The target is UPF0235 protein PHYC_00825 from Phycisphaerae.

Target sequence: MRVKIEEEAKSRGSPPACRLSVKVVPGSRKSQIVGVLGDRLKIKVAAPPEDGRANRAMCELLAGALGISSRGVSVIAGLTHPEKTVRVEGLTGPQVRTRLGV

Starting nanobody, numbered sequentially along the chain: QVQLQESGGGLVQAGGSLRLSCAASGSTSSIRVMDWDRQAPGKQRELVATIDIDSNTYYADSVKGRFTISRDNAKNTVYLQMNSLKPEDTAVYYCNAKAIGRLLEYLDYWGQGTQVTVSS

Modelled complex:
Amino acid sequence: MRVKIEEEAKSRGSPPACRLSVKVVPGSRKSQIVGVLGDRLKIKVAAPPEDGRANRAMCELLAGALGISSRGVSVIAGLTHPEKTVRVEGLTGPQVRTRLGV
Amino acid sequence: QVQLQESGGGLVQAGGSLRLSCAASGSTSSIRVMDWDRQAPGKQRELVATIDIDSNTYYADSVKGRFTISRDNAKNTVYLQMNSLKPEDTAVYYCNAKAIGRLLEYLDYWGQGTQVTVSS
């Protein structure tokens, strides 16, 4: 099962963006991409779920793995749910797959 | 393991320039993104500049046009050229490396900081 990555429709001259499906497990000892669960990337984060801390930790991990600024990684769905959609700015779907190894 | 060592801080008159360096050693191939942050007395640490794996750069609005981040991959060193310095730039400046290990774990490394003081 491939991780679900959906490219956003591109306007002329706009940078690429895509949406990545993830499953987040908060409260781990360290933040880590742990594998694939169905069509979602499974991610552990070293932050509690409260006050958006798990979301921030996940975005920092993903930004690091993608080699981009964390400004380019945001949660757009599932803010309070372990199954989330993450928007990645500046990379195509194939680039995201290559950098994450999925 | 990554170690970061900042240098180049000091006392400078307003309008002056300084160049900060951040030399990385150890497992430097794991580094993905490098930041400069700063912390003034009584304030929270703030992001100043970022250089990503593709050498794209980002700046805080307060330093845009005055500061430039750059990288020398042969020396594993990141620089912050600070021009047109103002007293409000006075802070401890920290180098930060965001890295990913071979097990896809997030690793976050910080230097000890270097003091920049801008006098009128």

The structures and binding effects described here may be plausible, but all are computed and none is measured.

Is Tyr58Ser, in the binder's CDR2, harmful or helpful? Very harmful, by prediction, so the starting design remains the reference, the best design so far. Tyr58 rests against the target's Ser69, and the mutant cannot be placed reliably on the target. Serine is probably too small to cover the same surface as the ring.

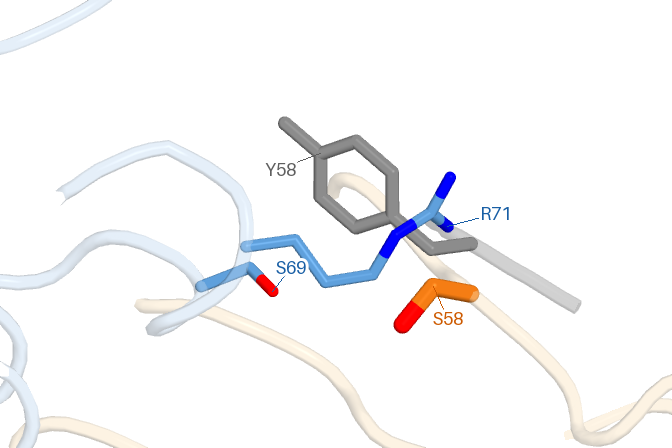
Tyr58Ser beside target Ser69 and Arg71, with the old side chain gray, the new one orange and target residues blue. Each close-up shows one of several predicted models, with close polar atoms joined by dashes; the description keeps to bonds found in a majority of the models.

For binding to the target, is the Thr50Ile mutant an upgrade or a downgrade? A large predicted downgrade. Thr50 in CDR2 only grazes the target's Ser69, yet isoleucine leaves the binding geometry uncertain. So faint a contact does not explain the loss.

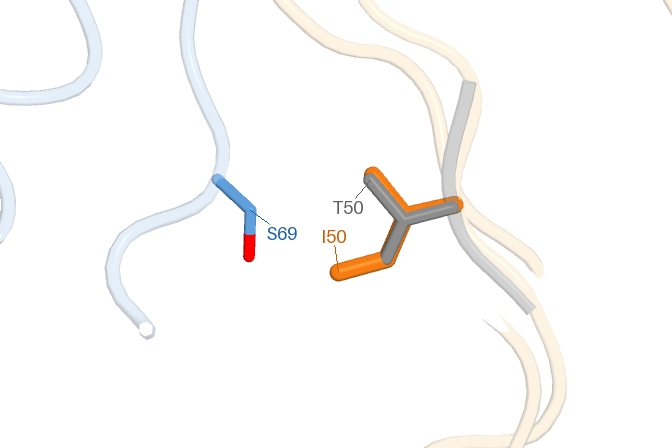
Thr50Ile near target Ser69.

How is binding affected by Asp52Ser/Leu104Tyr? Very negatively, in the prediction. Asp52 in CDR2 lies against the target's Ile68, while Leu104 in CDR3 meets the target's Ile33 through packing and a hydrogen bond between backbones. No dependable complex emerges for the mutant, and either the shorter serine or the bulkier tyrosine could be responsible.

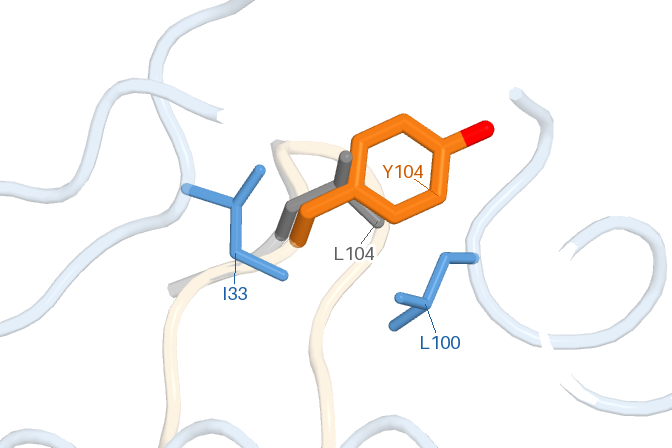
Leu104Tyr with target Ile33 and Leu100.

Could you say whether Leu104Ile/Tyr106Val is favourable for binding? No, it is predicted to be strongly unfavourable. Tyr106 in CDR3 pairs its backbone with that of the target's Ser31 and leans on the target's helical Glu60 and Leu61. The mutant's placement is unresolved. Valine lacks the ring's reach, and isoleucine may sit awkwardly against target Ile33, but the effects cannot be separated.

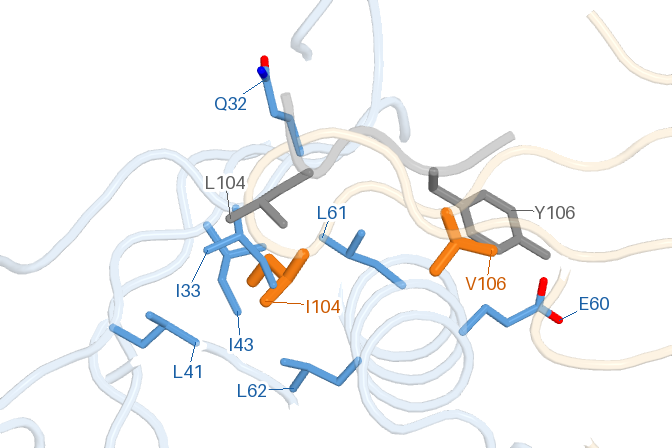
Leu104Ile/Tyr106Val among target residues including Gln32, Ile33, Glu60 and Leu61.

How is the thermodynamic favourability of binding affected by Thr50Leu? It is computed to fall sharply. Threonine's light touch on target Ser69 gives way to an ill-defined complex. Since isoleucine also fares badly, this position may need a small or polar side chain.

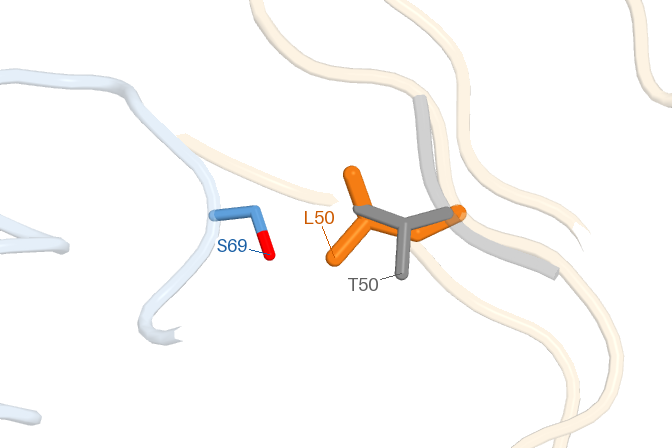
Thr50Leu near target Ser69.

Does Arg32Leu harm or help? It is expected to harm binding greatly. Arg32 in CDR1 lies against the target's Gly64 and hydrogen-bonds to the helix backbone there and at Ala65. A leucine side chain cannot donate hydrogen bonds, which may be why the mutant finds no convincing fit.

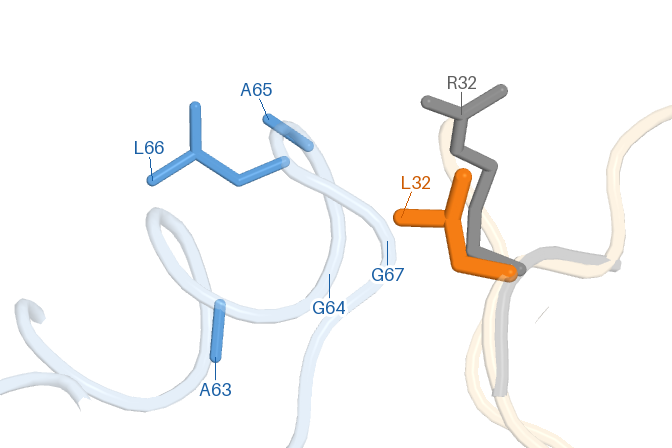
Arg32Leu beside the target stretch from Ala63 to Gly67.

Is the Tyr106Trp mutant an upgrade or a downgrade? A steep downgrade, as modelled. Tyrosine fits against the target's Glu60 and Leu61, whereas tryptophan yields no trustworthy arrangement. Aromatic character alone seems insufficient, and the double ring may be too large.

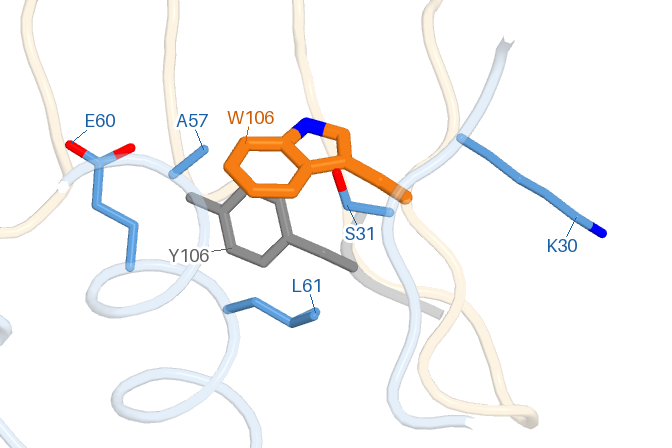
Tyr106Trp with target Lys30, Ser31, Ala57, Glu60 and Leu61.

How does Asp52Thr affect binding? Negatively, by a wide predicted margin. Aspartate sits against the target's Ile68, and with threonine the binder's position becomes doubtful. Lost charge or added branching might matter, though the packing contact does not reveal which.

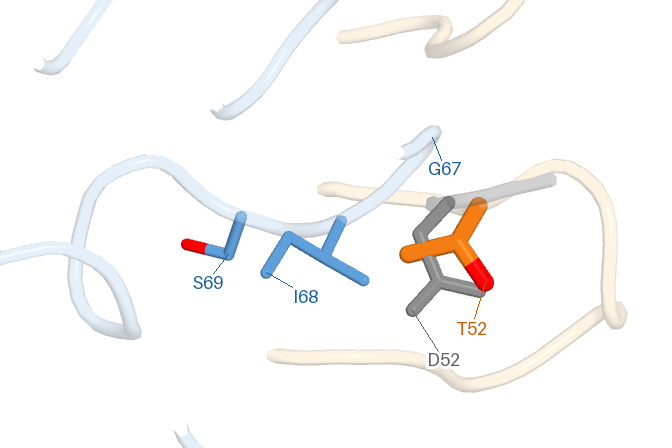
Asp52Thr beside target Gly67, Ile68 and Ser69.

Would you call Asp108Glu a favourable change? Yes, it is predicted to be favourable, and this mutant becomes the reference. The substitution keeps the negative charge and lengthens a CDR3 side chain by one carbon. Neither residue touches the target consistently, so the contacts leave the gain unexplained.

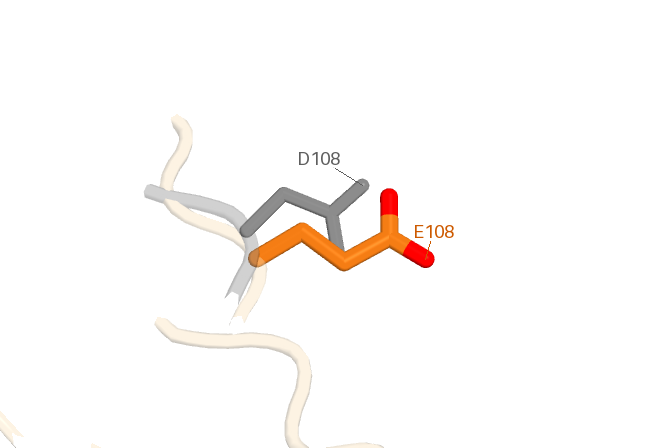
Asp108Glu, with no target residue near enough to draw.

What happens to the favourability of binding with Met34Thr/Leu104Met? It goes up in the prediction, and both substitutions join Glu108 in the reference. Position 34 in CDR1 has no lasting target contact before or after. Met104 keeps leucine's backbone hydrogen bond and packing with target Ile33. Its flexible, unbranched chain may settle there more easily, but neither substitution can be credited alone.

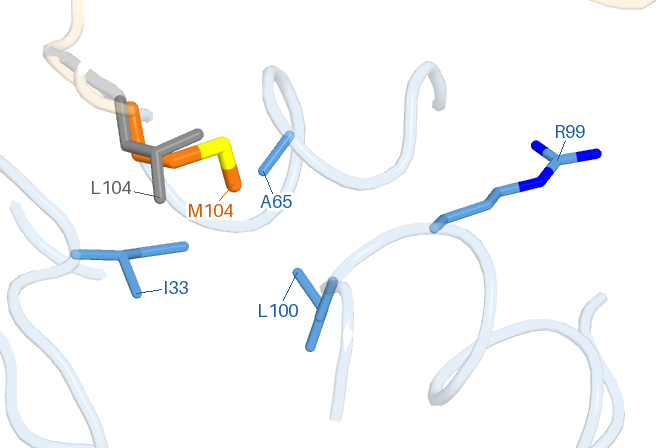
Leu104Met with target Ile33, Ala65, Arg99 and Leu100.

Is Tyr106Trp harmful or helpful in this new reference? Very harmful again, the prediction says. Besides its earlier contacts, Tyr106 now nestles against target Ser31 and hydrogen-bonds to target Glu60. Tryptophan, which is bulkier and has no hydroxyl, once more leaves the complex unsettled, suggesting a site suited to tyrosine's shape and polarity.

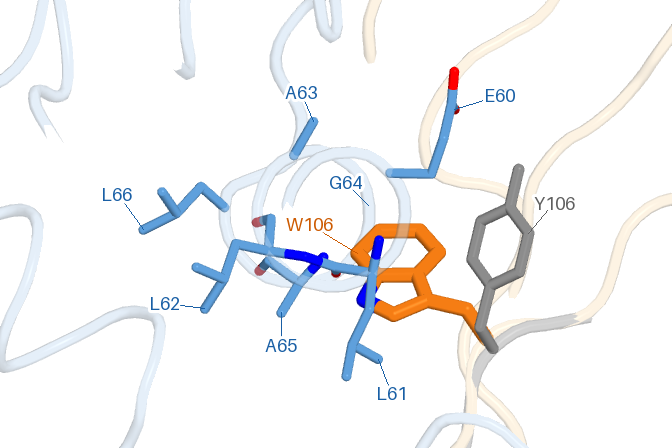
Tyr106Trp beside the target stretch from Glu60 to Leu66.

For binding, is Ile100Tyr an upgrade or a downgrade? A major computed downgrade. The binder's Ile100, in CDR3, covers the target's Gly64 and Ala65, whose small size lets a side chain approach the helix closely. The mutant has no clear binding mode, perhaps because the long, rigid ring crowds that approach.

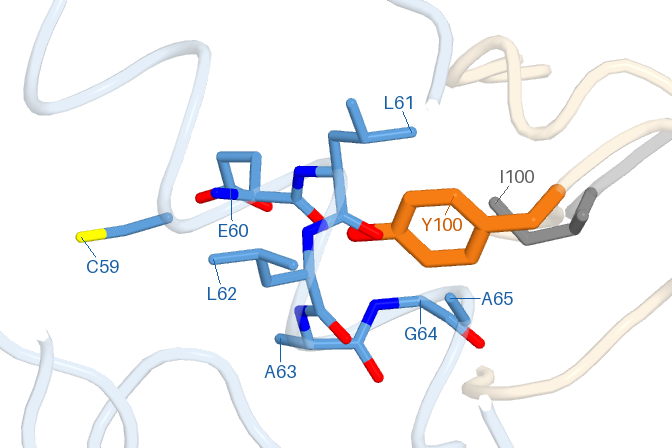
Ile100Tyr beside the target stretch from Cys59 to Ala65.

How is binding affected by Leu103Lys? It isn't, really, as far as the prediction goes, and the reference keeps leucine. Both residues hydrogen-bond to the target's Gln32 through the CDR3 backbone. That interaction need not depend on the side chain, which probably explains the tolerance for a charge.

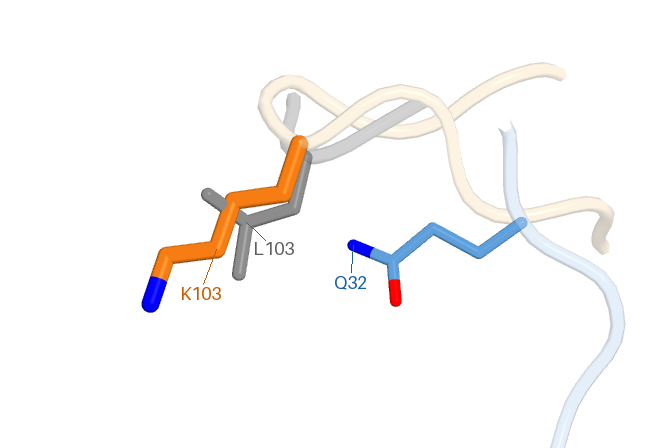
Leu103Lys next to target Gln32.

Is Tyr58Thr/Tyr106Gly a favourable change for binding? No, it is modelled as highly unfavourable, with no credible docking. The mutant loses the ring against target Ser69 and the ring against target Ser31, Glu60 and Leu61. Glycine may also loosen CDR3, though each substitution's share of the damage is unknown.

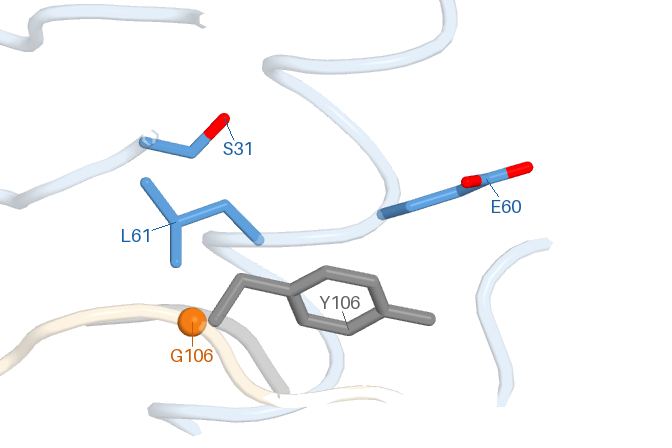
Tyr106Gly with target Ser31, Glu60 and Leu61.

How does the thermodynamic favourability of binding respond to Met104Arg? It is predicted to rise, and Arg104 enters the reference. Arginine preserves the backbone pairing and packing with target Ile33 and adds a hydrogen bond to the backbone of target Leu100. The binder's Glu105 also gains contact with target Lys30. Arginine's stem plausibly does methionine's job while its polar tip reaches a new partner.

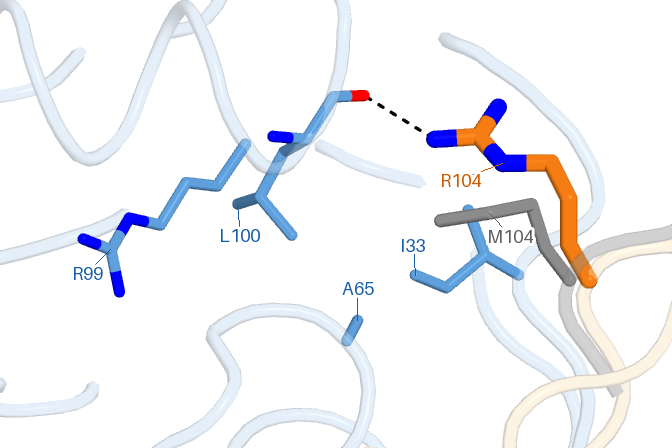
Met104Arg with target Ile33, Ala65, Arg99 and Leu100.

Is Ile53Val/Leu107Gln harmful or helpful? Severely harmful, according to the computation. Ile53 in CDR2 hugs the target's Gly67, their backbones hydrogen-bonded, and Leu107 in CDR3 lies along the target's Lys30. The mutant's orientation is uncertain. Trimming one side chain and making the other polar could each weaken nonpolar packing.

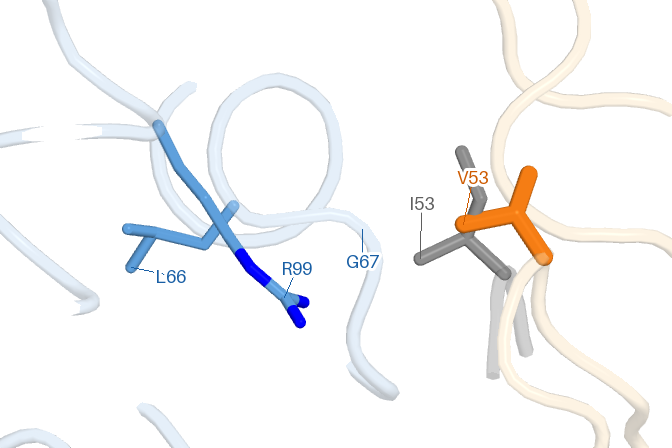
Ile53Val near target Leu66, Gly67 and Arg99.

Does Arg104Val make an upgrade or a downgrade? A large downgrade in predicted binding. Valine retains the backbone bond and packing with target Ile33 but loses the hydrogen bond to target Leu100. The binder's Tyr106 also stops packing against target Ser31, and its Leu107 leaves target Lys30. A short, branched residue here seems to disturb the neighbouring loop.

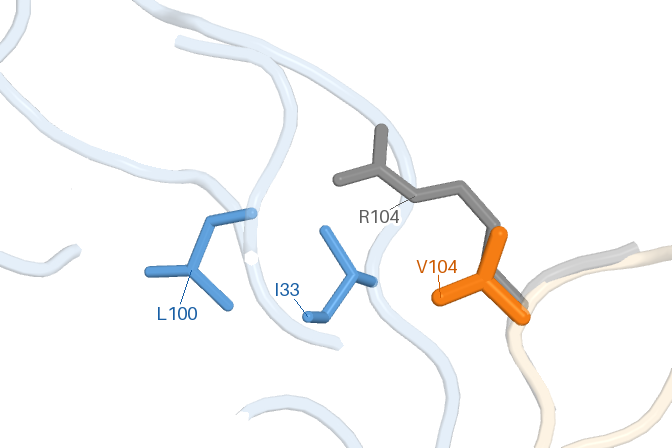
Arg104Val with target Ile33 and Leu100.

What does Asp52Leu/Asp54Asn do to binding? It is expected to weaken it greatly, and no well-defined complex results. In CDR2, Asp52 touches target Ile68 and Asp54 forms a salt bridge with target Arg99. Neutral asparagine cannot keep that charge pairing, but leucine may contribute too, since replacing Asp52 alone with threonine is already costly.

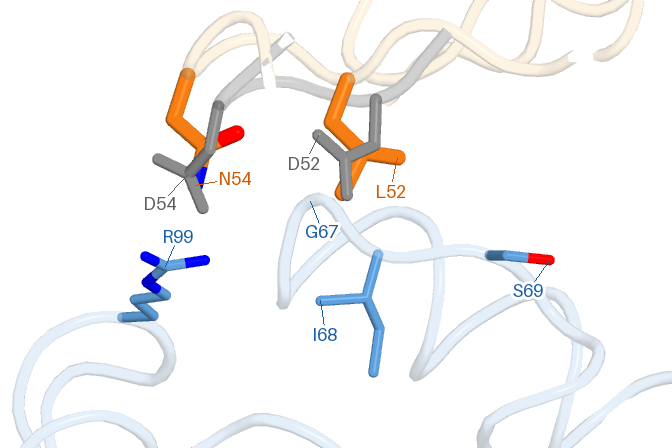
Asp52Leu/Asp54Asn with target Gly67, Ile68, Ser69 and Arg99.

How is the favourability of binding affected by Glu105Ile? It drops steeply in the prediction, so the reference stands. Isoleucine still contacts target Lys30 and Gln32, but the interface shifts. Binder Leu47 and Thr50 settle against target Arg71 and Ser69 respectively, binder Lys98 gains a salt bridge to target Glu60, and binder Leu107 parts from target Lys30. These changes do not readily explain the drop, although glutamate's charge may be useful near that lysine.

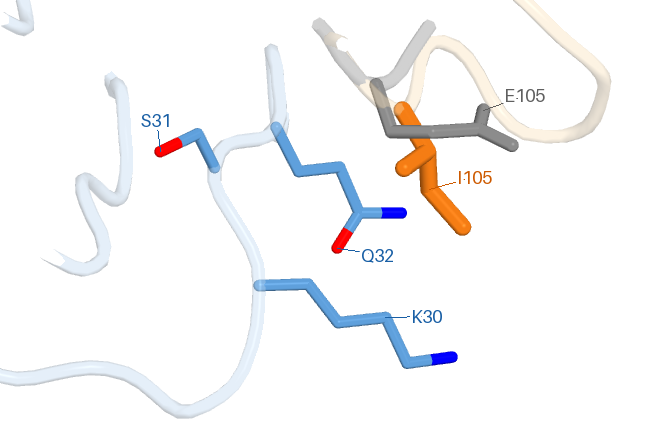
Glu105Ile beside target Lys30, Ser31 and Gln32.

The best design overall carries Met34Thr/Leu104Arg/Asp108Glu and is predicted to bind far better than the start, with a confidently modelled interface.

Its sequence: QVQLQESGGGLVQAGGSLRLSCAASGSTSSIRVTDWDRQAPGKQRELVATIDIDSNTYYADSVKGRFTISRDNAKNTVYLQMNSLKPEDTAVYYCNAKAIGRLREYLEYWGQGTQVTVSS

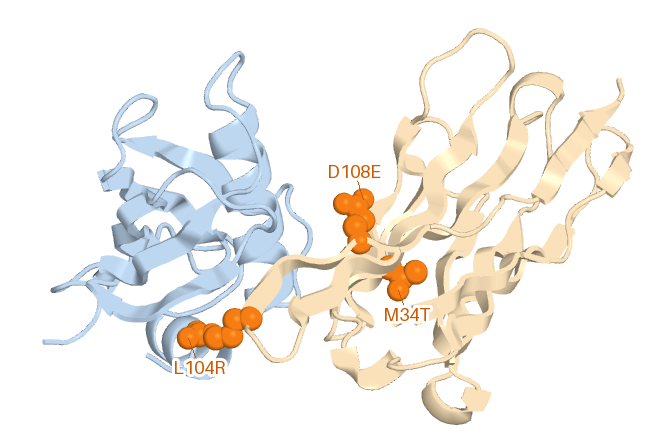
The final complex, with the target pale blue, the binder pale orange and side chains that differ from the start as orange spheres.

The predictions favour a binder whose CDR3 backbone hydrogen-bonds along the target's Ser31 to Ile33. Binder position 104 does best with arginine, long enough to lie against target Ile33 and reach the backbone of target Leu100. The same loop prefers tyrosine at 106 and isoleucine at 100 against the target's helix, and glutamate at 105 beside target Lys30, while 103 accepts leucine or lysine. Binder Thr34 and Glu108 are carried along without steady contacts, and only Glu108 shows a benefit on its own.

Around the target's Gly64 to Ser69, the predictions favour keeping the binder's hydrogen-bonding Arg32, small Thr50, acidic Asp52 and aromatic Tyr58. Its nonpolar Ile53 and Leu107 and salt-bridging Asp54 also look worth keeping, though that evidence comes from paired substitutions. They disfavour larger hydrophobic residues at 50, bulkier aromatics at 100 or 106, shrinking either interface tyrosine, and short, branched hydrophobic side chains at 104 or 105.